User: The target is A-type ATP synthase subunit F from Haloferax volcanii: MSQEIAVIGSPDFTTGFRLAGVRKFENVPDEAKDDELDEAVTRTLEDEDVGIIVMHEDDLDHLSRNARQSVERSIEPTLVTLGGSGGASGLRDQIKRAIGIDLMDE

The starting nanobody, numbered sequentially along its chain, is: QLQLVESGGGLVQPGGSLRLSCEASGFTRRYAPIGWYRQAPGKQRELVAFIRFLGVSKYADSVKGRFTISRDNAKNTVYLQMNSLRPEDTAIYYCAKARGGGGLDDESAYAYWGKGTPVTVSS

Predicted starting complex, target first:
Amino acid sequence: MSQEIAVIGSPDFTTGFRLAGVRKFENVPDEAKDDELDEAVTRTLEDEDVGIIVMHEDDLDHLSRNARQSVERSIEPTLVTLGGSGGASGLRDQIKRAIGIDLMDE
Amino acid sequence: QLQLVESGGGLVQPGGSLRLSCEASGFTRRYAPIGWYRQAPGKQRELVAFIRFLGVSKYADSVKGRFTISRDNAKNTVYLQMNSLRPEDTAIYYCAKARGGGGLDDESAYAYWGKGTPVTVSS
């Protein structure tokens, strides 16, 4: 019960996870990441029900040093990053590999 | 096994200072917001201050400018520096750990409570 997945990123990134039944999201559009991503990560680290945080690897570059170190070093919750592959099919494969669940029809 | 332990309370004269500490032990998560509450005899427990994981903090109006909350994440410890103490600051001070970042003004947001440390401010 207390080990939910939280997905942080742009709507393009988070939509696939929502369709697959993930319930915790921080939607941060690309243009707002420098200003808002620190708070999104902070809220997610603070949430005791979250066991896994999923982010695109490129989004880590928008975090302050302290936020980035905190999320990267966290054991519980643990960060899973996905790579910068193109297309919806690449994203779905990364989701499957990263969390070990076939969340979507392929 | 899961504990919040307050320390640093005592007797102090008006205008004096105390530094309270709240050490968390047995918790695997180090990111929770921490609040300080106080309860004077015959009164409801009230929020004094809270601090979020990355240092954002909020204070009750009655203590702004006199009290400072801080955290040392390496020691898993939160501090309340209380300056310019007044007799009305006399209370038992509790630290409390929240479940998440929402509703931190509301006592119900806090799932874990310490036993309290008494502070008496008198001549």

Model: All structures and binding outcomes here are computed predictions, with no measurements behind them.

User: Would P33L in the binder help or hurt the interaction?

Model: It is predicted to hurt. Pro33 in CDR1 rests against target Glu46, and with leucine no reliable binding pose emerges. Proline's compact, rigid ring may be shaping the loop. The parent stays.

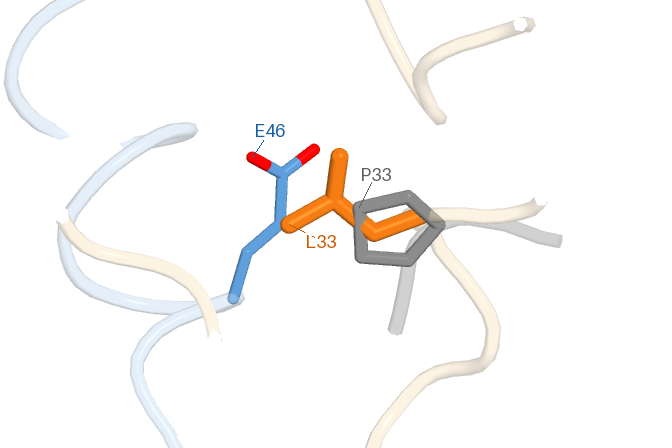
P33L beside target Glu46, with the old side chain gray, the new one orange and the target blue. Dashes in these pictures mark polar contacts in a single prediction; only those that persist from model to model count as bonds in the text.

User: Could R29F/P33K/R99S/G100K boost affinity?

Model: No, it likely reduces binding, and the modelled pose becomes uncertain. In the parent, Arg29 in CDR1 forms a salt bridge with target Glu76, and Arg99 in CDR3 lies against target Glu48. Both go along with Pro33, so no single mutation can be blamed.

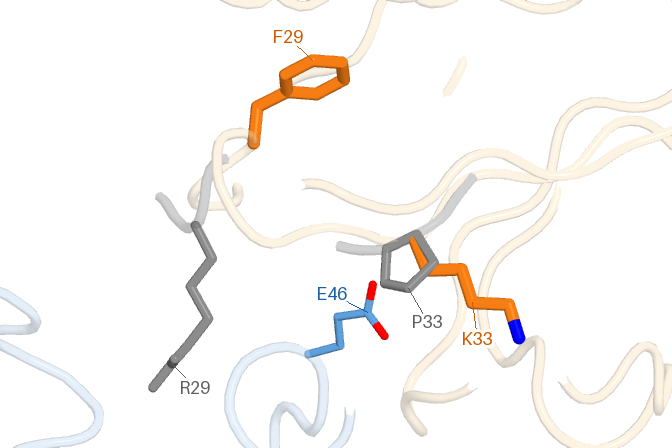
R29F/P33K near target Glu46, with the parent overlaid on the new pose.

User: Is binding lower or higher after R29G?

Model: Probably lower, though the prediction is tentative. Glycine gives up the salt bridge to target Glu76 and hydrogen bonds to the target backbone at Asp47, Glu48 and Val50. Binder Thr28 and Tyr31 also lose contacts, and a new bridge from binder Lys97 to target Glu48 apparently falls short of compensating. The parent stays.

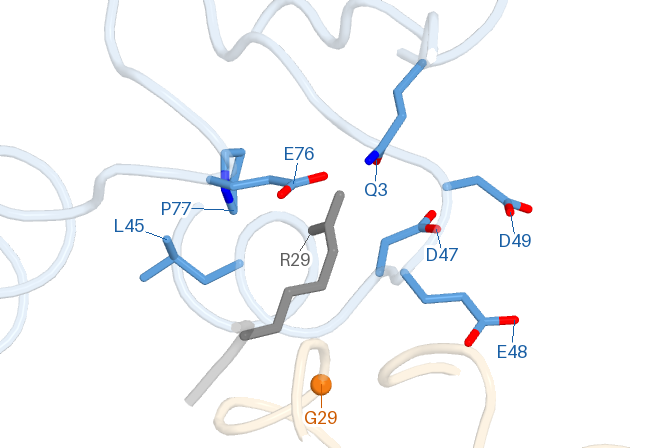
R29G among target Gln3, Leu45, Asp47, Glu48, Asp49, Glu76 and Pro77.

User: Does P33L/I34T compromise recognition of the target?

Model: Yes, predicted recognition suffers badly, with no dependable pose. The drop exceeds that for P33L alone, although binder Ile34 has no stable target contact. A polar threonine may disturb the nanobody's own packing.

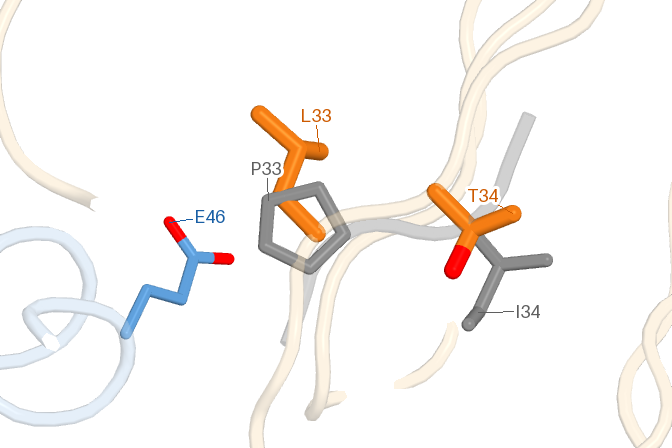
P33L/I34T with target Glu46.

User: Does L54V leave binding intact?

Model: No, it impairs predicted binding. Leu54 in CDR2 touches target Ala67, whereas the shorter valine meets Thr42 on another target helix. Binder Tyr31 also loses its hydrogen bond to target Ser74. Despite some new contacts elsewhere, leucine's reach seems to seat the binder better.

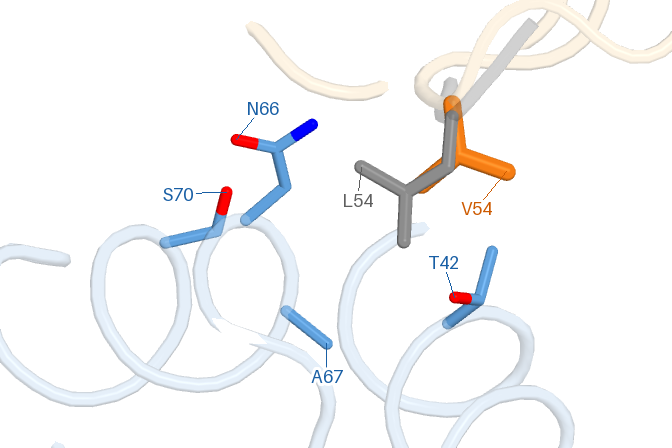
L54V with target Thr42, Asn66, Ala67 and Ser70.

User: Does R29H/Y31Q/P33F/R52K hurt binding?

Model: Yes, the prediction is far worse, and no credible pose remains. This step replaces three CDR1 contact residues plus Arg52 in CDR2, which pairs with target Glu39 and Glu46. Their effects cannot be separated.

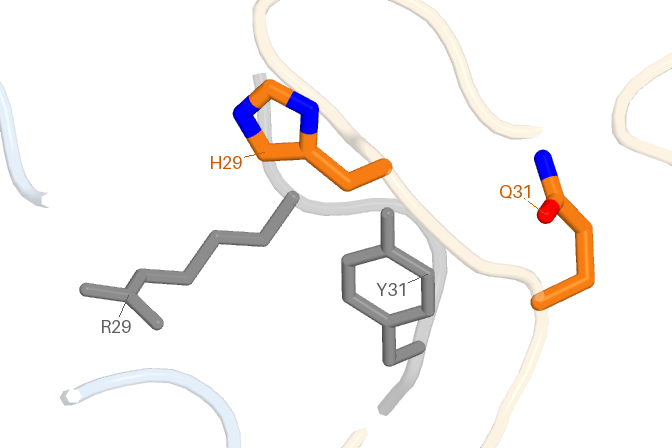
R29H/Y31Q, with the parent overlaid on the new pose.

User: Would I34V/F53V/V56S/G100K help or hurt?

Model: It is predicted to help, and this becomes the parent. In CDR3, Gly100 only grazed the target, while Lys100 lies against target Asp47 and forms a salt bridge with Asp49. A positive charge suits that acidic loop, despite target Lys24 nearby.

In CDR2, Val53 keeps the backbone hydrogen bond to target Glu46 and trades phenylalanine's contacts with target Leu45 and Ser70 for Thr42. Binder positions 34 and 56 make no lasting contact before or after. The lysine is a plausible contributor, but this step does not isolate it.

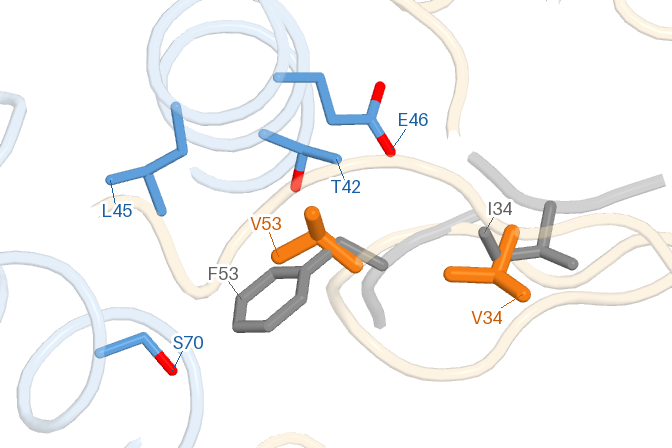
F53V/I34V with target Thr42, Leu45, Glu46 and Ser70.

User: Could R29H/Y31H/P33Y/V53M strengthen binding?

Model: No, binding is expected to fall sharply. The parent's Arg29 grips the target's acidic loop, Tyr31 touches target Leu45, Ser70 and Ser74, and Pro33 and Val53 meet target Glu46. The mutant has no trustworthy pose to compare, though the result fits the earlier Pro33 replacements.

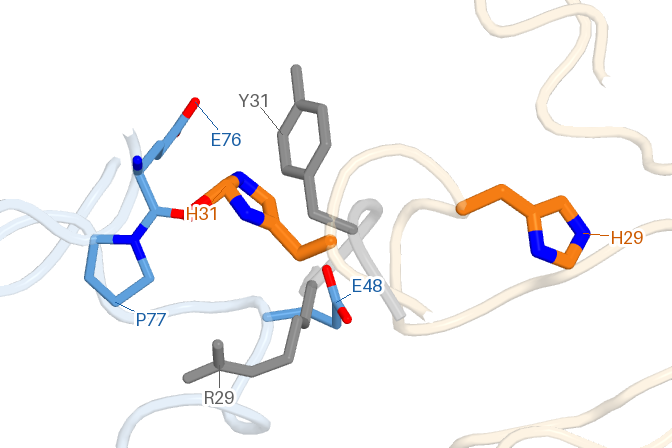
R29H/Y31H near target Glu48, Glu76 and Pro77, with the parent overlaid on the new pose.

User: On the current parent, is binding lower or higher after R29G?

Model: Higher, by prediction, so it is carried forward. Gly29 only brushes target Glu76, but neighbouring binder Arg30 now hydrogen-bonds to the target backbone at Asp47 and Val50 and leans on Glu48, taking over much of Arg29's role. Binder Thr28 and Tyr31 again lose contacts.

Glycine's flexibility may let the loop present this second arginine. That handover did not appear on the earlier parent, so the mutation's effect evidently depends on its background.

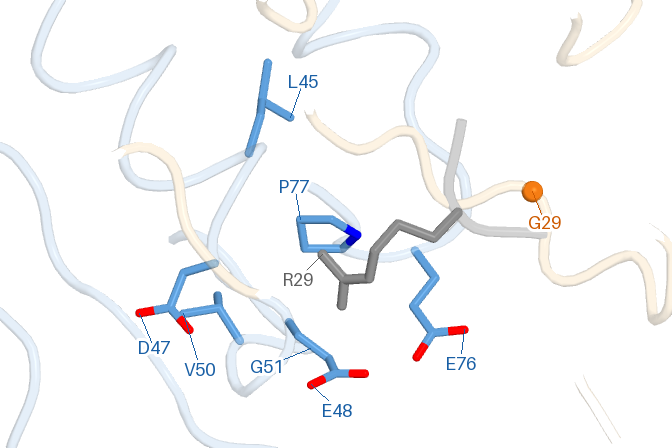
R29G with target Leu45, Asp47, Glu48, Val50, Gly51, Glu76 and Pro77.

User: Does Y31N/A111P compromise recognition?

Model: No, modelled recognition improves, making this the new parent. Binder position 31 only skims target Leu45 as either residue, and position 111 in CDR3 has no persistent contact either way. The contacts do not explain the gain.

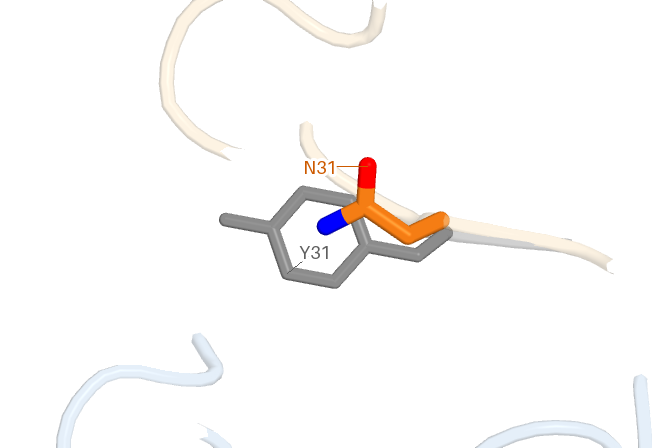
Y31N, with no target residue close enough to draw.

User: Does R99Y leave binding intact?

Model: No, computed binding weakens. Tyrosine keeps the backbone hydrogen bond with target Glu48 and hydrogen-bonds to Asp49, but cannot reproduce arginine's salt bridges to both. Binder Lys100 also loses its bridge to target Asp49, while binder Lys97 gains one to Glu48. Charge at position 99 seems to matter beyond packing.

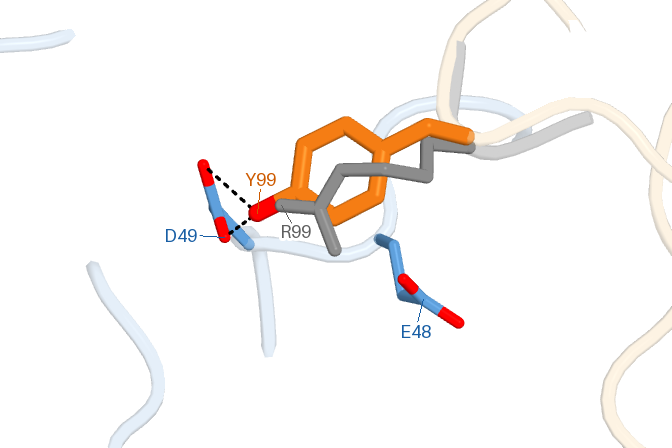
R99Y with target Glu48 and Asp49.

User: Does R30K/L54T/R99N/K100R hurt binding?

Model: Yes, it is predicted to. Binder Lys30 hardly reaches target Glu76, losing arginine's salt bridge there and its bonds to the target backbone. Binder Asn99 and Arg100 lack their predecessors' salt bridges to the acidic loop, while Thr54 retains leucine's contacts. The lost charge pairs may outweigh new contacts from binder Gly29 and Asn31.

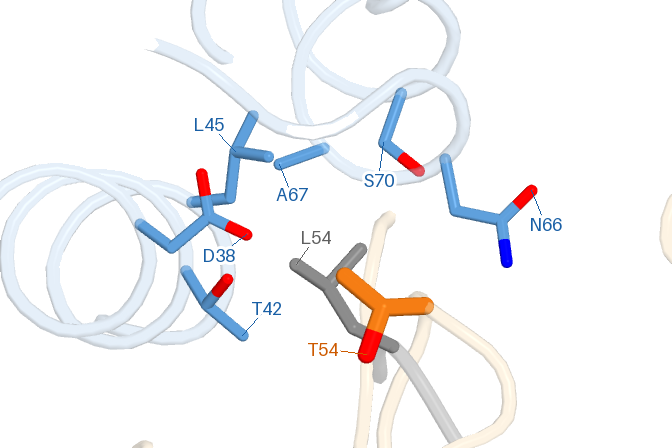
L54T with target Asp38, Thr42, Leu45, Asn66, Ala67 and Ser70.

User: Would R30W/V53Y help or hurt?

Model: Hurt, according to the prediction. Binder Trp30 holds none of arginine's contacts, and Lys100 loses its bridge to target Asp49. Binder Tyr53 keeps its hold on target Glu46 and adds Leu45, so losing Arg30 is the likelier cause, though neither mutation is tested alone.

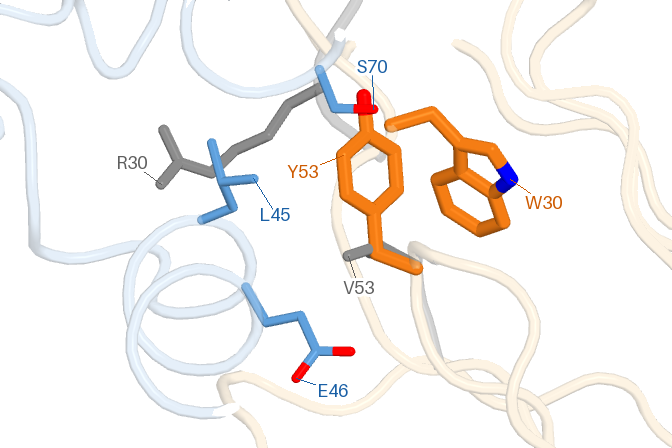
R30W/V53Y near target Leu45, Glu46 and Ser70, with the parent overlaid on the new pose.

User: Could R30V/R52N/R99H/K100V boost affinity?

Model: No, predicted binding drops steeply, leaving no convincing pose. All four original residues form salt bridges with the target, so removing them together probably strips away the charge match to its acidic face.

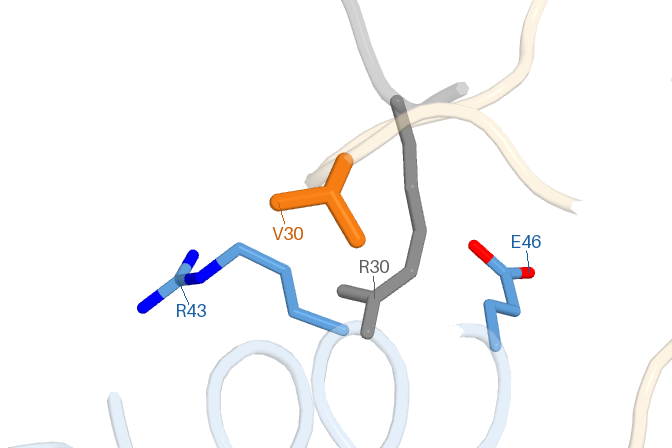
R30V near target Arg43 and Glu46, with the parent overlaid on the new pose.

User: Which design comes out best?

Model: The one carrying R29G/Y31N/I34V/F53V/V56S/G100K/A111P, which has a confidently modelled interface and is predicted to be far better than the start: QLQLVESGGGLVQPGGSLRLSCEASGFTGRNAPVGWYRQAPGKQRELVAFIRVLGSSKYADSVKGRFTISRDNAKNTVYLQMNSLRPEDTAIYYCAKARKGGGLDDESAYPYWGKGTPVTVSS

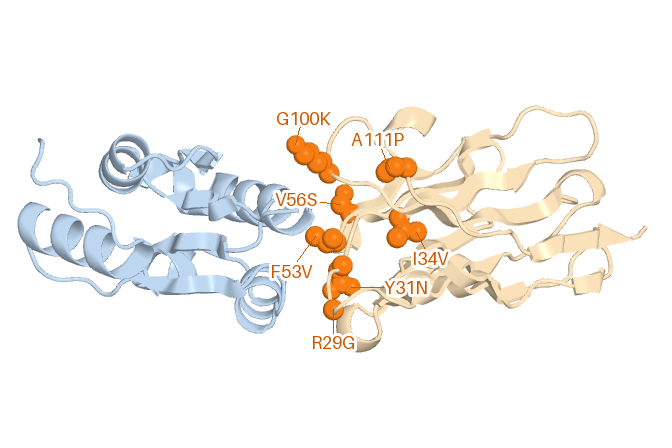
The final complex, with the target pale blue, the binder pale orange and side chains that differ from the start as orange spheres.

User: What does this target want from a binder?

Model: The predictions favor positive side chains from all three CDRs against the target's acidic surface. Binder Arg30 reaches target Glu76 and the backbone of Asp47 and Val50, binder Arg52 pairs with target Glu39 and Glu46, and binder Arg99 and Lys100 cover target Asp47 to Asp49. Binder Thr28 and Tyr112 add hydrogen bonds to target Glu76 and Glu48, respectively.

Around these charges, they favor nonpolar packing: binder Pro33 and Val53 against target Glu46, and binder Leu54 spanning target Thr42 and Ala67. Glycine at binder position 29 is favored where Arg30 takes over.

They disfavor replacing the binder's Pro33, shortening Leu54 to valine, or trading its salt-bridging arginines for neutral residues. Even lysine may not substitute for arginine, although those swaps appear only alongside other mutations.